The starting design is an antibody Fv that sits against a largely loop-built surface of a Clostridium C40 family peptidase. All structures and outcomes described here come from a model's predictions, and none from an experiment.

Target: MTSDNIIAYASGFLGTRYVWGGTSPDPGFDCSGFVQYVYEHFGVHIGRTTYDQIKDGTEVSLDKLKPGDLVFFGTKQDPHHVGMYIGFGAYIHAPHTGDFIKVSPLNRSDYLTARRVM

Starting design: VH: EVQLVQSGAEVKKPGESLKISCKGSGYNFEDYEIGWVRQMPGEGLEWLGIIDPYSSSAKYSPSFQGQVTISVDKSINTAYLHWSSLKASDTAMYFCARLTELEDSDGGYYPVFDPWGQGTLVTVSS VL: EIQMTQSPSTLSASVGDRVTITCRASQSVYLRLAWYQQKPGKAPKLLIYKASSLHSGVPSRFSASGSGTEFTLTISGLQPDDFATYYCQQVLEAPLAFGQGTKVEIK

Computed backbone of the complex, before any changes:
């Protein structure tokens, strides 16, 4: 399955609620639940939490990012957030309680690493 | 100001039903999960379960599964803890608390229970 | 499910003392740990989030550290207001278990 298909599917969830512990579009997603749900649709199985997902697939350097790569934020001891790179220096993610799935610029000072799972 | 206000103390007999309430104000009630915590006399805090007010989906501690029901009426911003048949061992203080994500300087969001309701004392005796 | 164990269960101390409370998890909870203070007849009050970050308004004599399975709460220069029961709670995954509590009593 191509990265264009994965990004198109993920984008269908723009505006979906962030729900702590959420794993589905109803009631909503947390950050790791969102990317897990997207990849599950394409038969790719990744862990439930950022702590598991940061070990999935193969590590990708920032200059080698491709659309579909998982991007992680935090520290090696606490990868507290994950999203999906969509190209153009941007990623799609479920951000936090009180917010919705959205696209954000990939310019955070807490950028940690990336993983390619497809 | 974000507040959780609980219903008043209850004195009940074994076998009676009871529903205690937790009313949220000062925030969008549907955006935050509400947890329930039990504290038996002289004992520690025990997590009972949590509910998402938007979907009404609840999760329970395995120790309490089937013993209580957690529900919401989102039209009045209220969560409930409900027993169909009380036992003397249900005598305890019951707290509700909002699951809140605090933003840290590292850009991360970390869950806590804050604020808490004032507690509802339930006494079950013959 | 993740079990949380606190030690000691009870601690006797004097004003001005440095006290340390330990919390252990049965499996790693990373930094997903909170500490609460509770006085008799009152609701718990949040002290620490993210294992070590002080909540707004908490006095600087409180500090906390740890990650994974082992965490500590320290009160440096114990004050009369600090005689209370302290609870850790893991906030990684449901059931969101508390430790059994540590009562800090006046000596």
């Amino acid at each position: 399955m191509t990265s264009d298909n994965i990004i198109a599917y993920a984008s269908g969830f723009l505006g979906t609620r962030y729900v702590w512990g959420g794993t589905s579009p109803d009631p909503g997603f947390d950050c790791s639940g969102f990317v897990q749900y997207v990849y599950e649709h394409f038969g790719v199985h990744i862990g439930r939490t950022t702590y598991d997902q940061i070990k999935d697939g193969t590590e990708v350097s920032l200059d080698k990012l491709k659309p579909g790569d998982l991007v992680f934020f935090g520290t090696k001891q606490d990868p507290h957030h994950v999203g999906m790179y969509i190209g153009f220096g941007a990623y799609i993610h479920a951000p936090h309680t009180g917010d919705f799935i959205k696209v954000s610029p990939l310019n955070r000072s807490d950028y940690l690493t990336a993983r390619r799972v497809m | 100001e974000v507040q959780l206000v609980q219903s008043g103390a209850e004195v009940k007999k074994p076998g009676e039903s009871l529903k205690i309430s937790c009313k949220g104000s000062g925030y969008n009630f549907e955006d935050y999960e509400i947890g329930w915590v039990r504290q038996m006399p002289g004992e520690g805090l025990e997590w009972l379960g949590i509910i998402d007010p938007y979907s009404s989906s609840a999760k329970y501690s395995p120790s309490f599964q089937g013993q209580v029901t957690i529900s919401v009426d989102k039209s009045i911003n209220t969560a409930y803890l409900h027993w169909s048949s009380l036992k003397a061992s249900d005598t305890a203080m019951y707290f509700c608390a909002r699951l809140t994500e605090l933003e840290d300087s590292d850009g991360g969001y970390y869950p806590v229970f804050d604020p808490w309701g004032q507690g509802t004392l339930v006494t079950v005796s013959s | 499910e993740i079990q949380m164990t606190q030690s000691p269960s009870t601690l006797s101390a004097s004003v001005g003392d440095r006290v340390t409370i330990t919390c252990r998890a049965s499996q790693s909870v990373y930094l997903r740990l909170a500490w609460y203070q509770q006085k008799p007849g009152k609701a718990p009050k949040l002290l620490i989030y993210k294992a070590s970050s002080l909540h707004s308004g908490v006095p600087s004599r409180f500090s906390a550290s740890g990650s994974g399975t082992e965490f500590t709460l320290t009160i440096s220069g114990l004050q009369p207001d600090d005689f209370a029961t302290y609870y850790c709670q893991q906030v990684l995954e449901a059931p969101l278990a508390f430790g059994q509590g540590t009562k800090v009593e006046i000596k």

Binder residues carry H: or L: for the heavy or light chain, and target residues have no prefix. Numbering is sequential along each chain.

CDR-H1 and CDR-H2 gather around Arg17, which forms a salt bridge with H:Asp52. CDR-H3 reaches Tyr18, Asp78, His96 and Thr97, while the light chain surrounds Tyr51 and also meets Asp78. Both chains touch Trp20, through H:Leu99, H:Pro111 and L:Leu96.

H:Thr100, in CDR-H3, has no steady contact with the target. What happens when H:T100V swaps its hydroxyl for a methyl?

Result: The edit is predicted to be neutral and is set aside. Valine finds no partner either, so the hydroxyl probably matters little.

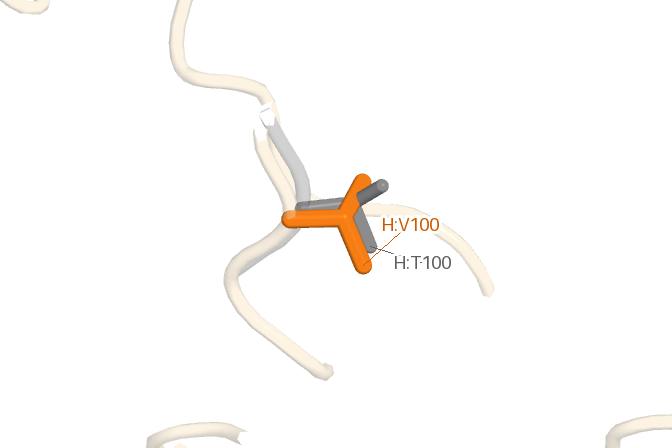
H:T100V, with no target residue near enough to draw; close-ups show the old side chain gray, the new one orange and target residues blue. The close-ups each come from a single predicted structure, whose polar contacts are dashed; the text goes by what most predictions agree on, which may be fewer bonds.

L:Leu96, in CDR-L3, rests against Trp20. How does L:L96W, with its larger aromatic side chain, compare?

Result: The modelled interaction gets weaker, so leucine stays. The new ring still meets Trp20, but H:Ser55 loses touch with Pro27, suggesting that the bulk shifts the binder.

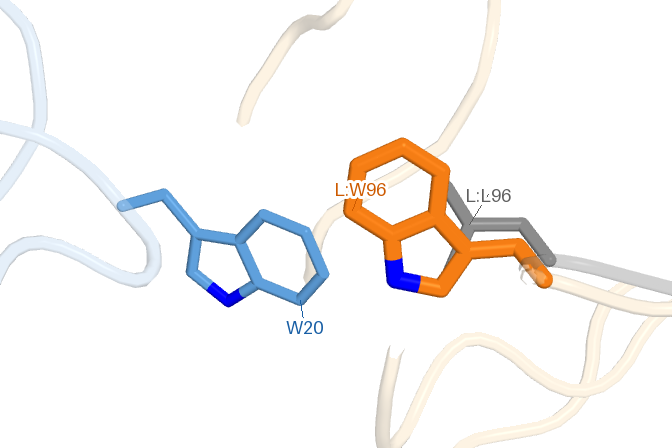
L:L96W beside Trp20.

H:Gly108, in CDR-H3, only grazes His80. What comes of giving it a side chain with H:G108Y?

Result: This mutant is far less likely to bind, by the model, and is dropped. It cannot be placed reliably on the target, so its contacts are unknown. Perhaps tyrosine has no room, or the loop needs glycine's backbone freedom.

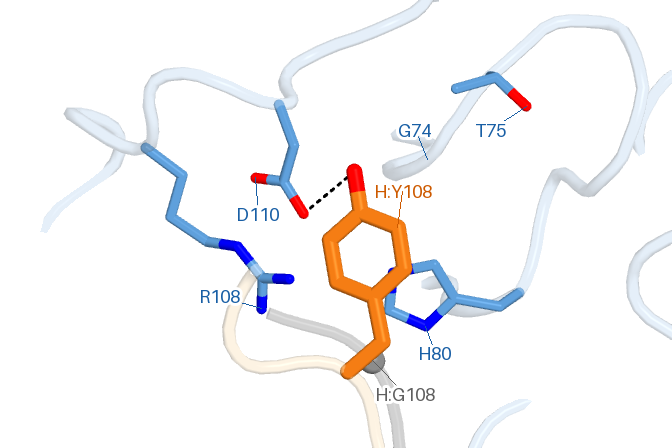
H:G108Y with Gly74, Thr75, His80, Arg108 and Asp110.

H:Asp31, in CDR-H1, lightly touches Arg17 and Thr97. What does trading its charge for a small hydrophobic group, H:D31V, do?

Result: The edit is predicted to be beneficial, and this mutant becomes the best design so far. Valine brushes the same residues plus Gly98, too small a change in contacts to explain the gain.

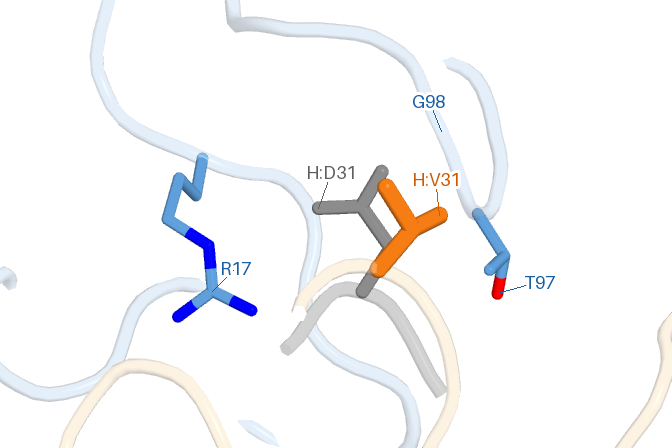
H:D31V near Arg17, Thr97 and Gly98.

H:Asp106, in CDR-H3, lies near the similarly charged Asp78 and hydrogen-bonds to His80 through its own backbone. Where does H:D106G leave the balance?

Result: The modelled interaction is about the same, and aspartate stays. Glycine only skims His80 and Asp110. H:Tyr110 settles against Asp78, while L:Arg32 loses its salt bridge to that residue. Relief from repulsion may be offset by the lost bonds.

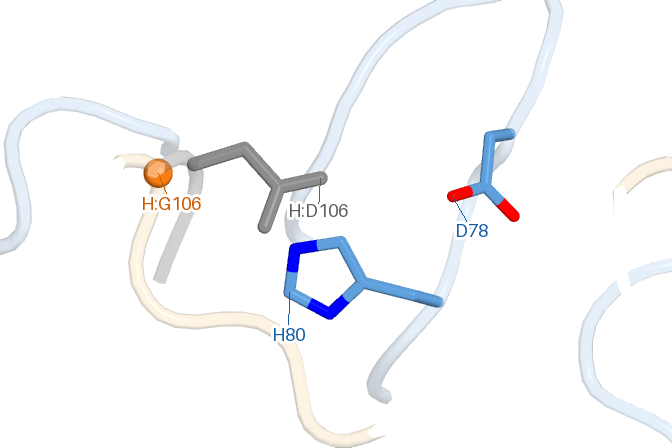
H:D106G with Asp78 and His80.

L:Ala94, in CDR-L3, just reaches Trp20. How does the much larger side chain of L:A94Y fare?

Result: The modelled interaction gets stronger, and the edit joins H:D31V in the best design so far. Tyrosine lies against Trp20, and covering more of that nonpolar ring plausibly outweighs the loss of the salt bridge between L:Arg32 and Asp78.

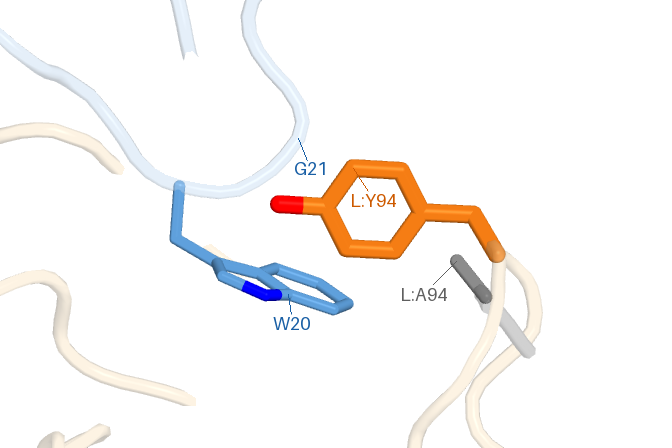
L:A94Y beside Trp20 and Gly21.

With L:Tyr94 in place, H:Asp106 still sits near Asp78 and bonds to His80. What does H:D106G do in this setting?

Result: Again it is predicted to be neutral and is left out. Glycine makes only glancing contact with His80 and Asp110, consistent with shedding a repulsion at the price of a hydrogen bond.

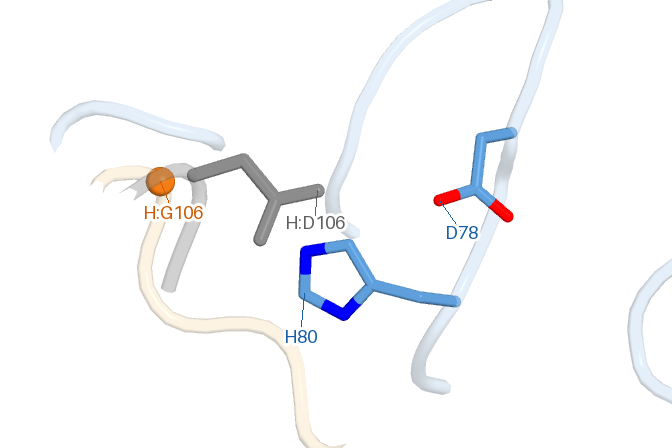
H:D106G in the design carrying L:Tyr94, with Asp78 and His80.

L:Tyr30, in CDR-L1, leans on Tyr51, which belongs to a target helix. What if L:Y30T keeps a hydroxyl but removes the ring?

Result: The edit is predicted to be strongly deleterious and is discarded. Threonine still touches Tyr51 and even hydrogen-bonds to it, while the contact between H:Ser55 and Pro27 disappears. A small polar group seems a poor substitute for a broad aromatic face.

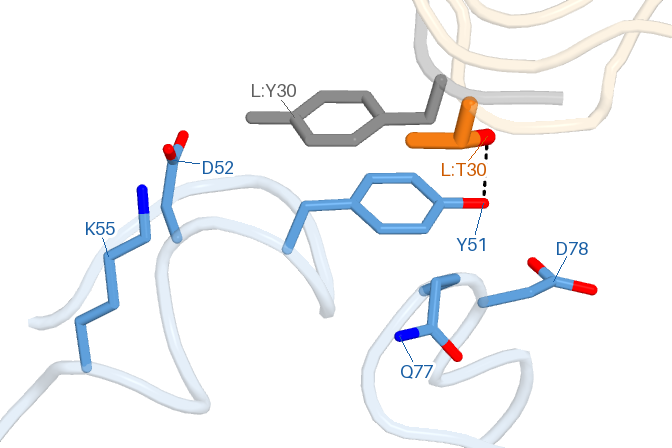
L:Y30T with Tyr51, Asp52, Lys55, Gln77 and Asp78.

H:Tyr110, in CDR-H3, lies against Asp78 and hydrogen-bonds to it. What if H:Y110F keeps the ring but removes the hydroxyl?

Result: By the model, this mutant is less likely to bind, so tyrosine remains. Phenylalanine holds no lasting contact, and H:Asp106 loses both its bond to His80 and its closeness to Asp78. The hydroxyl probably tethers this stretch of the loop.

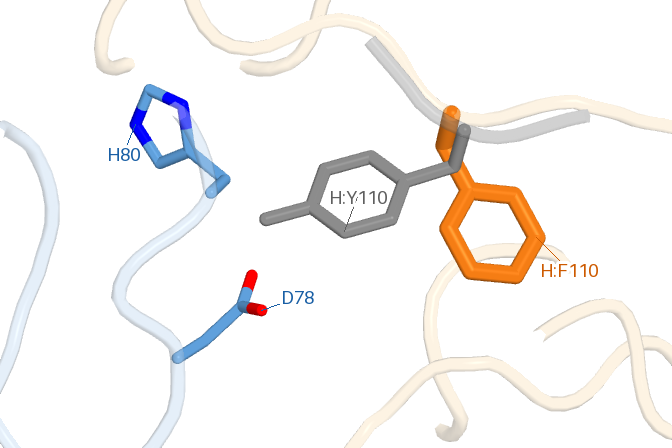
H:Y110F near Asp78 and His80.

Its neighbour H:Tyr109 sits against His96. How does the smaller, polar amide of H:Y109N compare?

Result: The modelled interaction weakens, and the edit is not kept. Asparagine still contacts His96, but presumably offers the imidazole less surface than an aromatic ring does.

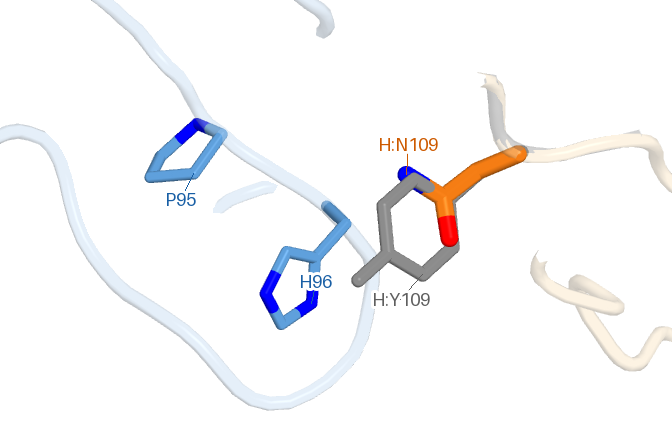
H:Y109N beside Pro95 and His96.

Return to L:Tyr30 and its contact with Tyr51. What should we expect from L:Y30H?

Result: Predicted binding hardly changes, and tyrosine is retained. Histidine also rests on Tyr51. Set beside the threonine mutant, this suggests that a flat ring is the feature that counts.

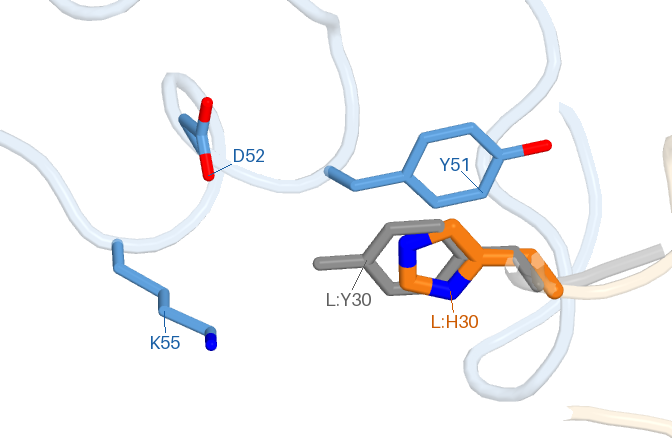
L:Y30H with Tyr51, Asp52 and Lys55.

H:Gly108 makes only faint contact with His80. What does a single methyl group, added by H:G108A, do?

Result: The modelled interaction gets much weaker, so glycine stays. Alanine presses against His80, and H:Lys59 gains a hydrogen bond to the Gly21 backbone, but H:Asp106 no longer bonds to His80 or approaches Asp78. Since small and large replacements both fare badly, the loop may need a shape or close fit that only glycine allows.

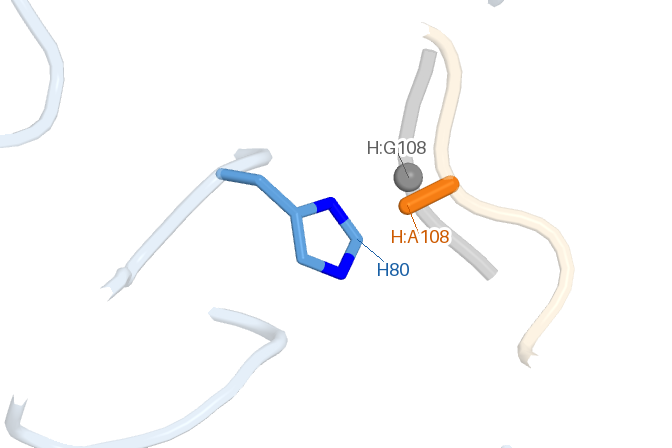
H:G108A beside His80.

L:Leu96 still lies against Trp20. What follows when L:L96S makes it small and polar?

Result: The edit is predicted to be deleterious and is dropped. Serine has no stable contact with the target. With tryptophan also disfavored, a medium-sized hydrophobic side chain appears to fit this space best.

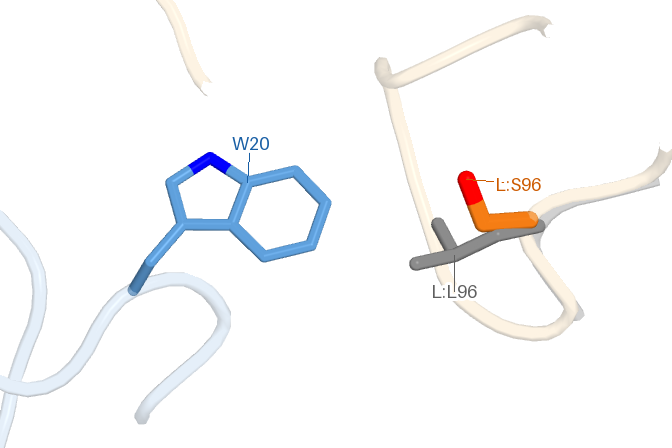
L:L96S near Trp20.

H:Glu101, in CDR-H3, nestles against Tyr18 and Thr97, hydrogen-bonding to both and to the Thr97 backbone. How does H:E101M, similar in length but nonpolar, perform?

Result: Binding becomes far less likely, by the model, and glutamate is kept. Methionine touches Tyr18, Trp20 and Thr97 but makes none of those bonds. Elsewhere, L:Arg32 regains its salt bridge to Asp78, and H:Ser55 parts from Pro27. The missing hydrogen bonds are the likeliest cause of the decline.

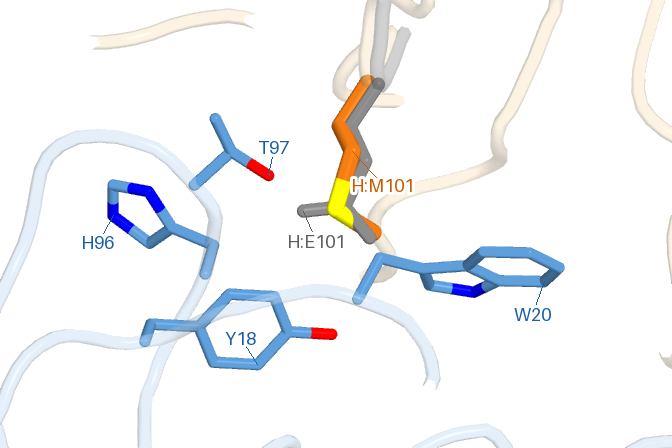
H:E101M among Tyr18, Trp20, His96 and Thr97.

H:Glu33, in CDR-H1, brushes Val19 and Trp20. What happens when H:E33Q turns its acid into an amide?

Result: This mutant is more likely to bind, by the model, and becomes the best design so far. Glutamine hydrogen-bonds to the Trp20 backbone, and H:Asp52 gains contact with Pro27. An amide can donate a hydrogen bond and is easier to bury than a carboxylate, which may suit these nonpolar neighbours.

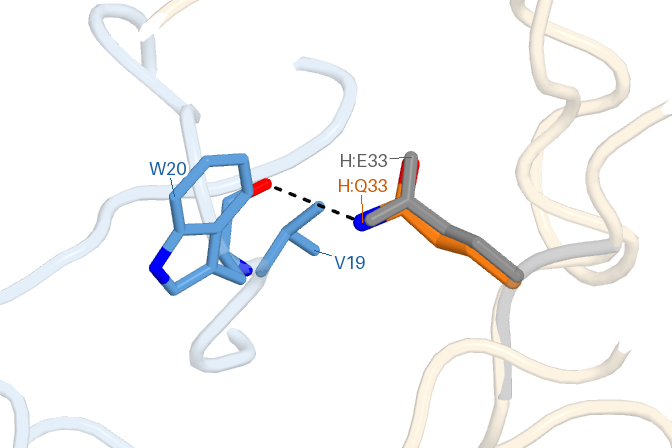
H:E33Q beside Val19 and Trp20.

In this design, H:Tyr110 keeps its hydrogen bond to Asp78. What does the branched hydrocarbon of H:Y110I bring?

Result: The modelled interaction is weaker, and tyrosine stays. Isoleucine scarcely reaches Asp78. L:Lys50 now meets that aspartate in a salt bridge, but H:Asp104 brings a negative charge near it, and H:Asp52 loses Pro27. As with phenylalanine, the absent hydroxyl is a likely cause.

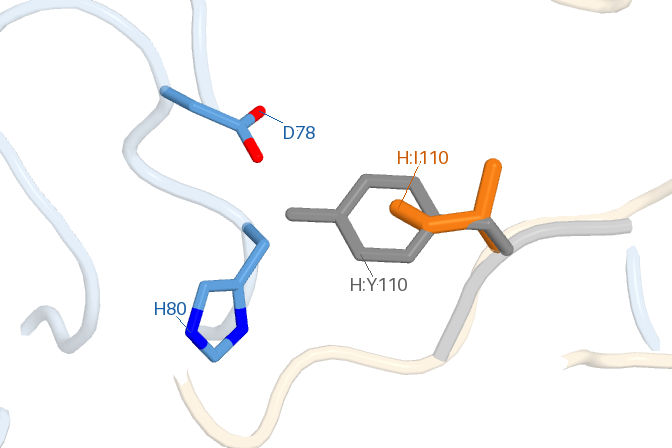
H:Y110I with Asp78 and His80.

L:Val91, in CDR-L3, has marginal contact with Trp20. How does L:V91T, alike in shape but more polar, turn out?

Result: It is predicted to be neutral and is not carried forward. Threonine is just as peripheral to Trp20, and a new hydrogen bond from L:Tyr94 to the Trp20 backbone brings no evident gain.

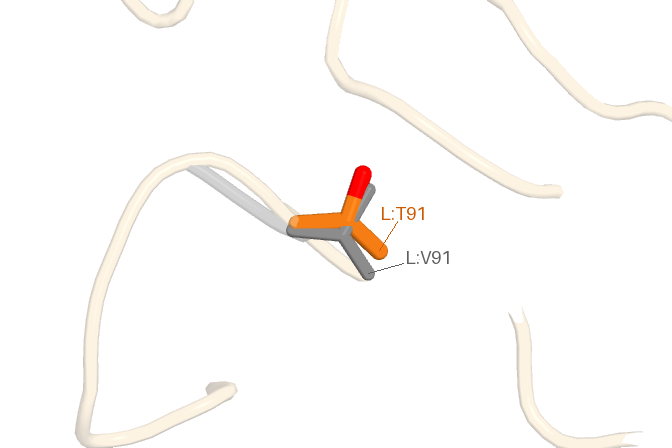
L:V91T, with no target residue near enough to draw.

The best design overall combines H:D31V, H:E33Q and L:A94Y, and by the model it is far more likely to bind than the starting design, with a confidently predicted interface.

Final design: VH: EVQLVQSGAEVKKPGESLKISCKGSGYNFEVYQIGWVRQMPGEGLEWLGIIDPYSSSAKYSPSFQGQVTISVDKSINTAYLHWSSLKASDTAMYFCARLTELEDSDGGYYPVFDPWGQGTLVTVSS VL: EIQMTQSPSTLSASVGDRVTITCRASQSVYLRLAWYQQKPGKAPKLLIYKASSLHSGVPSRFSASGSGTEFTLTISGLQPDDFATYYCQQVLEYPLAFGQGTKVEIK

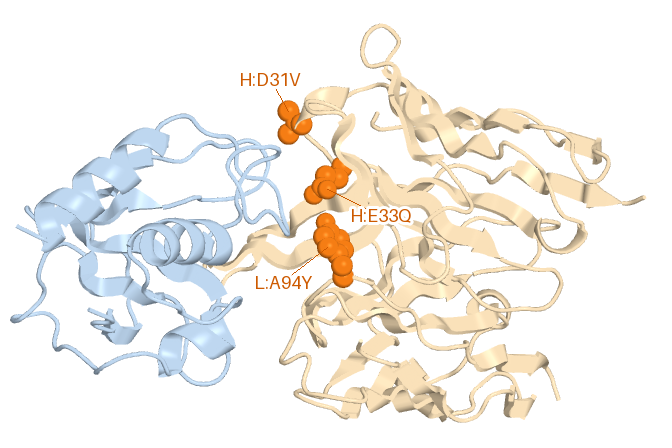
The whole final complex, with the target pale blue, the binder pale orange and the side chains that differ from the start as orange spheres.

What, then, does this target want from a binder? Around Trp20, the predictions favor a fitted, largely nonpolar surround: tyrosine at L:94, leucine at L:96 in preference to tryptophan or serine, and glutamine at H:33 to bond with the target backbone. They also favor valine over aspartate at H:31, for reasons the contacts leave open. Flat rings are preferred opposite Tyr51 and His96, with tyrosine or histidine at L:30 and tyrosine at H:109.

The polar anchors they favor are glutamate at H:101, for Tyr18 and Thr97, and tyrosine at H:110, for Asp78. The salt bridge from H:Asp52 to Arg17 persists, though no mutant tests it directly. Above all, the predictions argue against adding a side chain at H:108, giving up the ring at L:30, or trading the hydrogen bonds of H:Glu101 for nonpolar contact.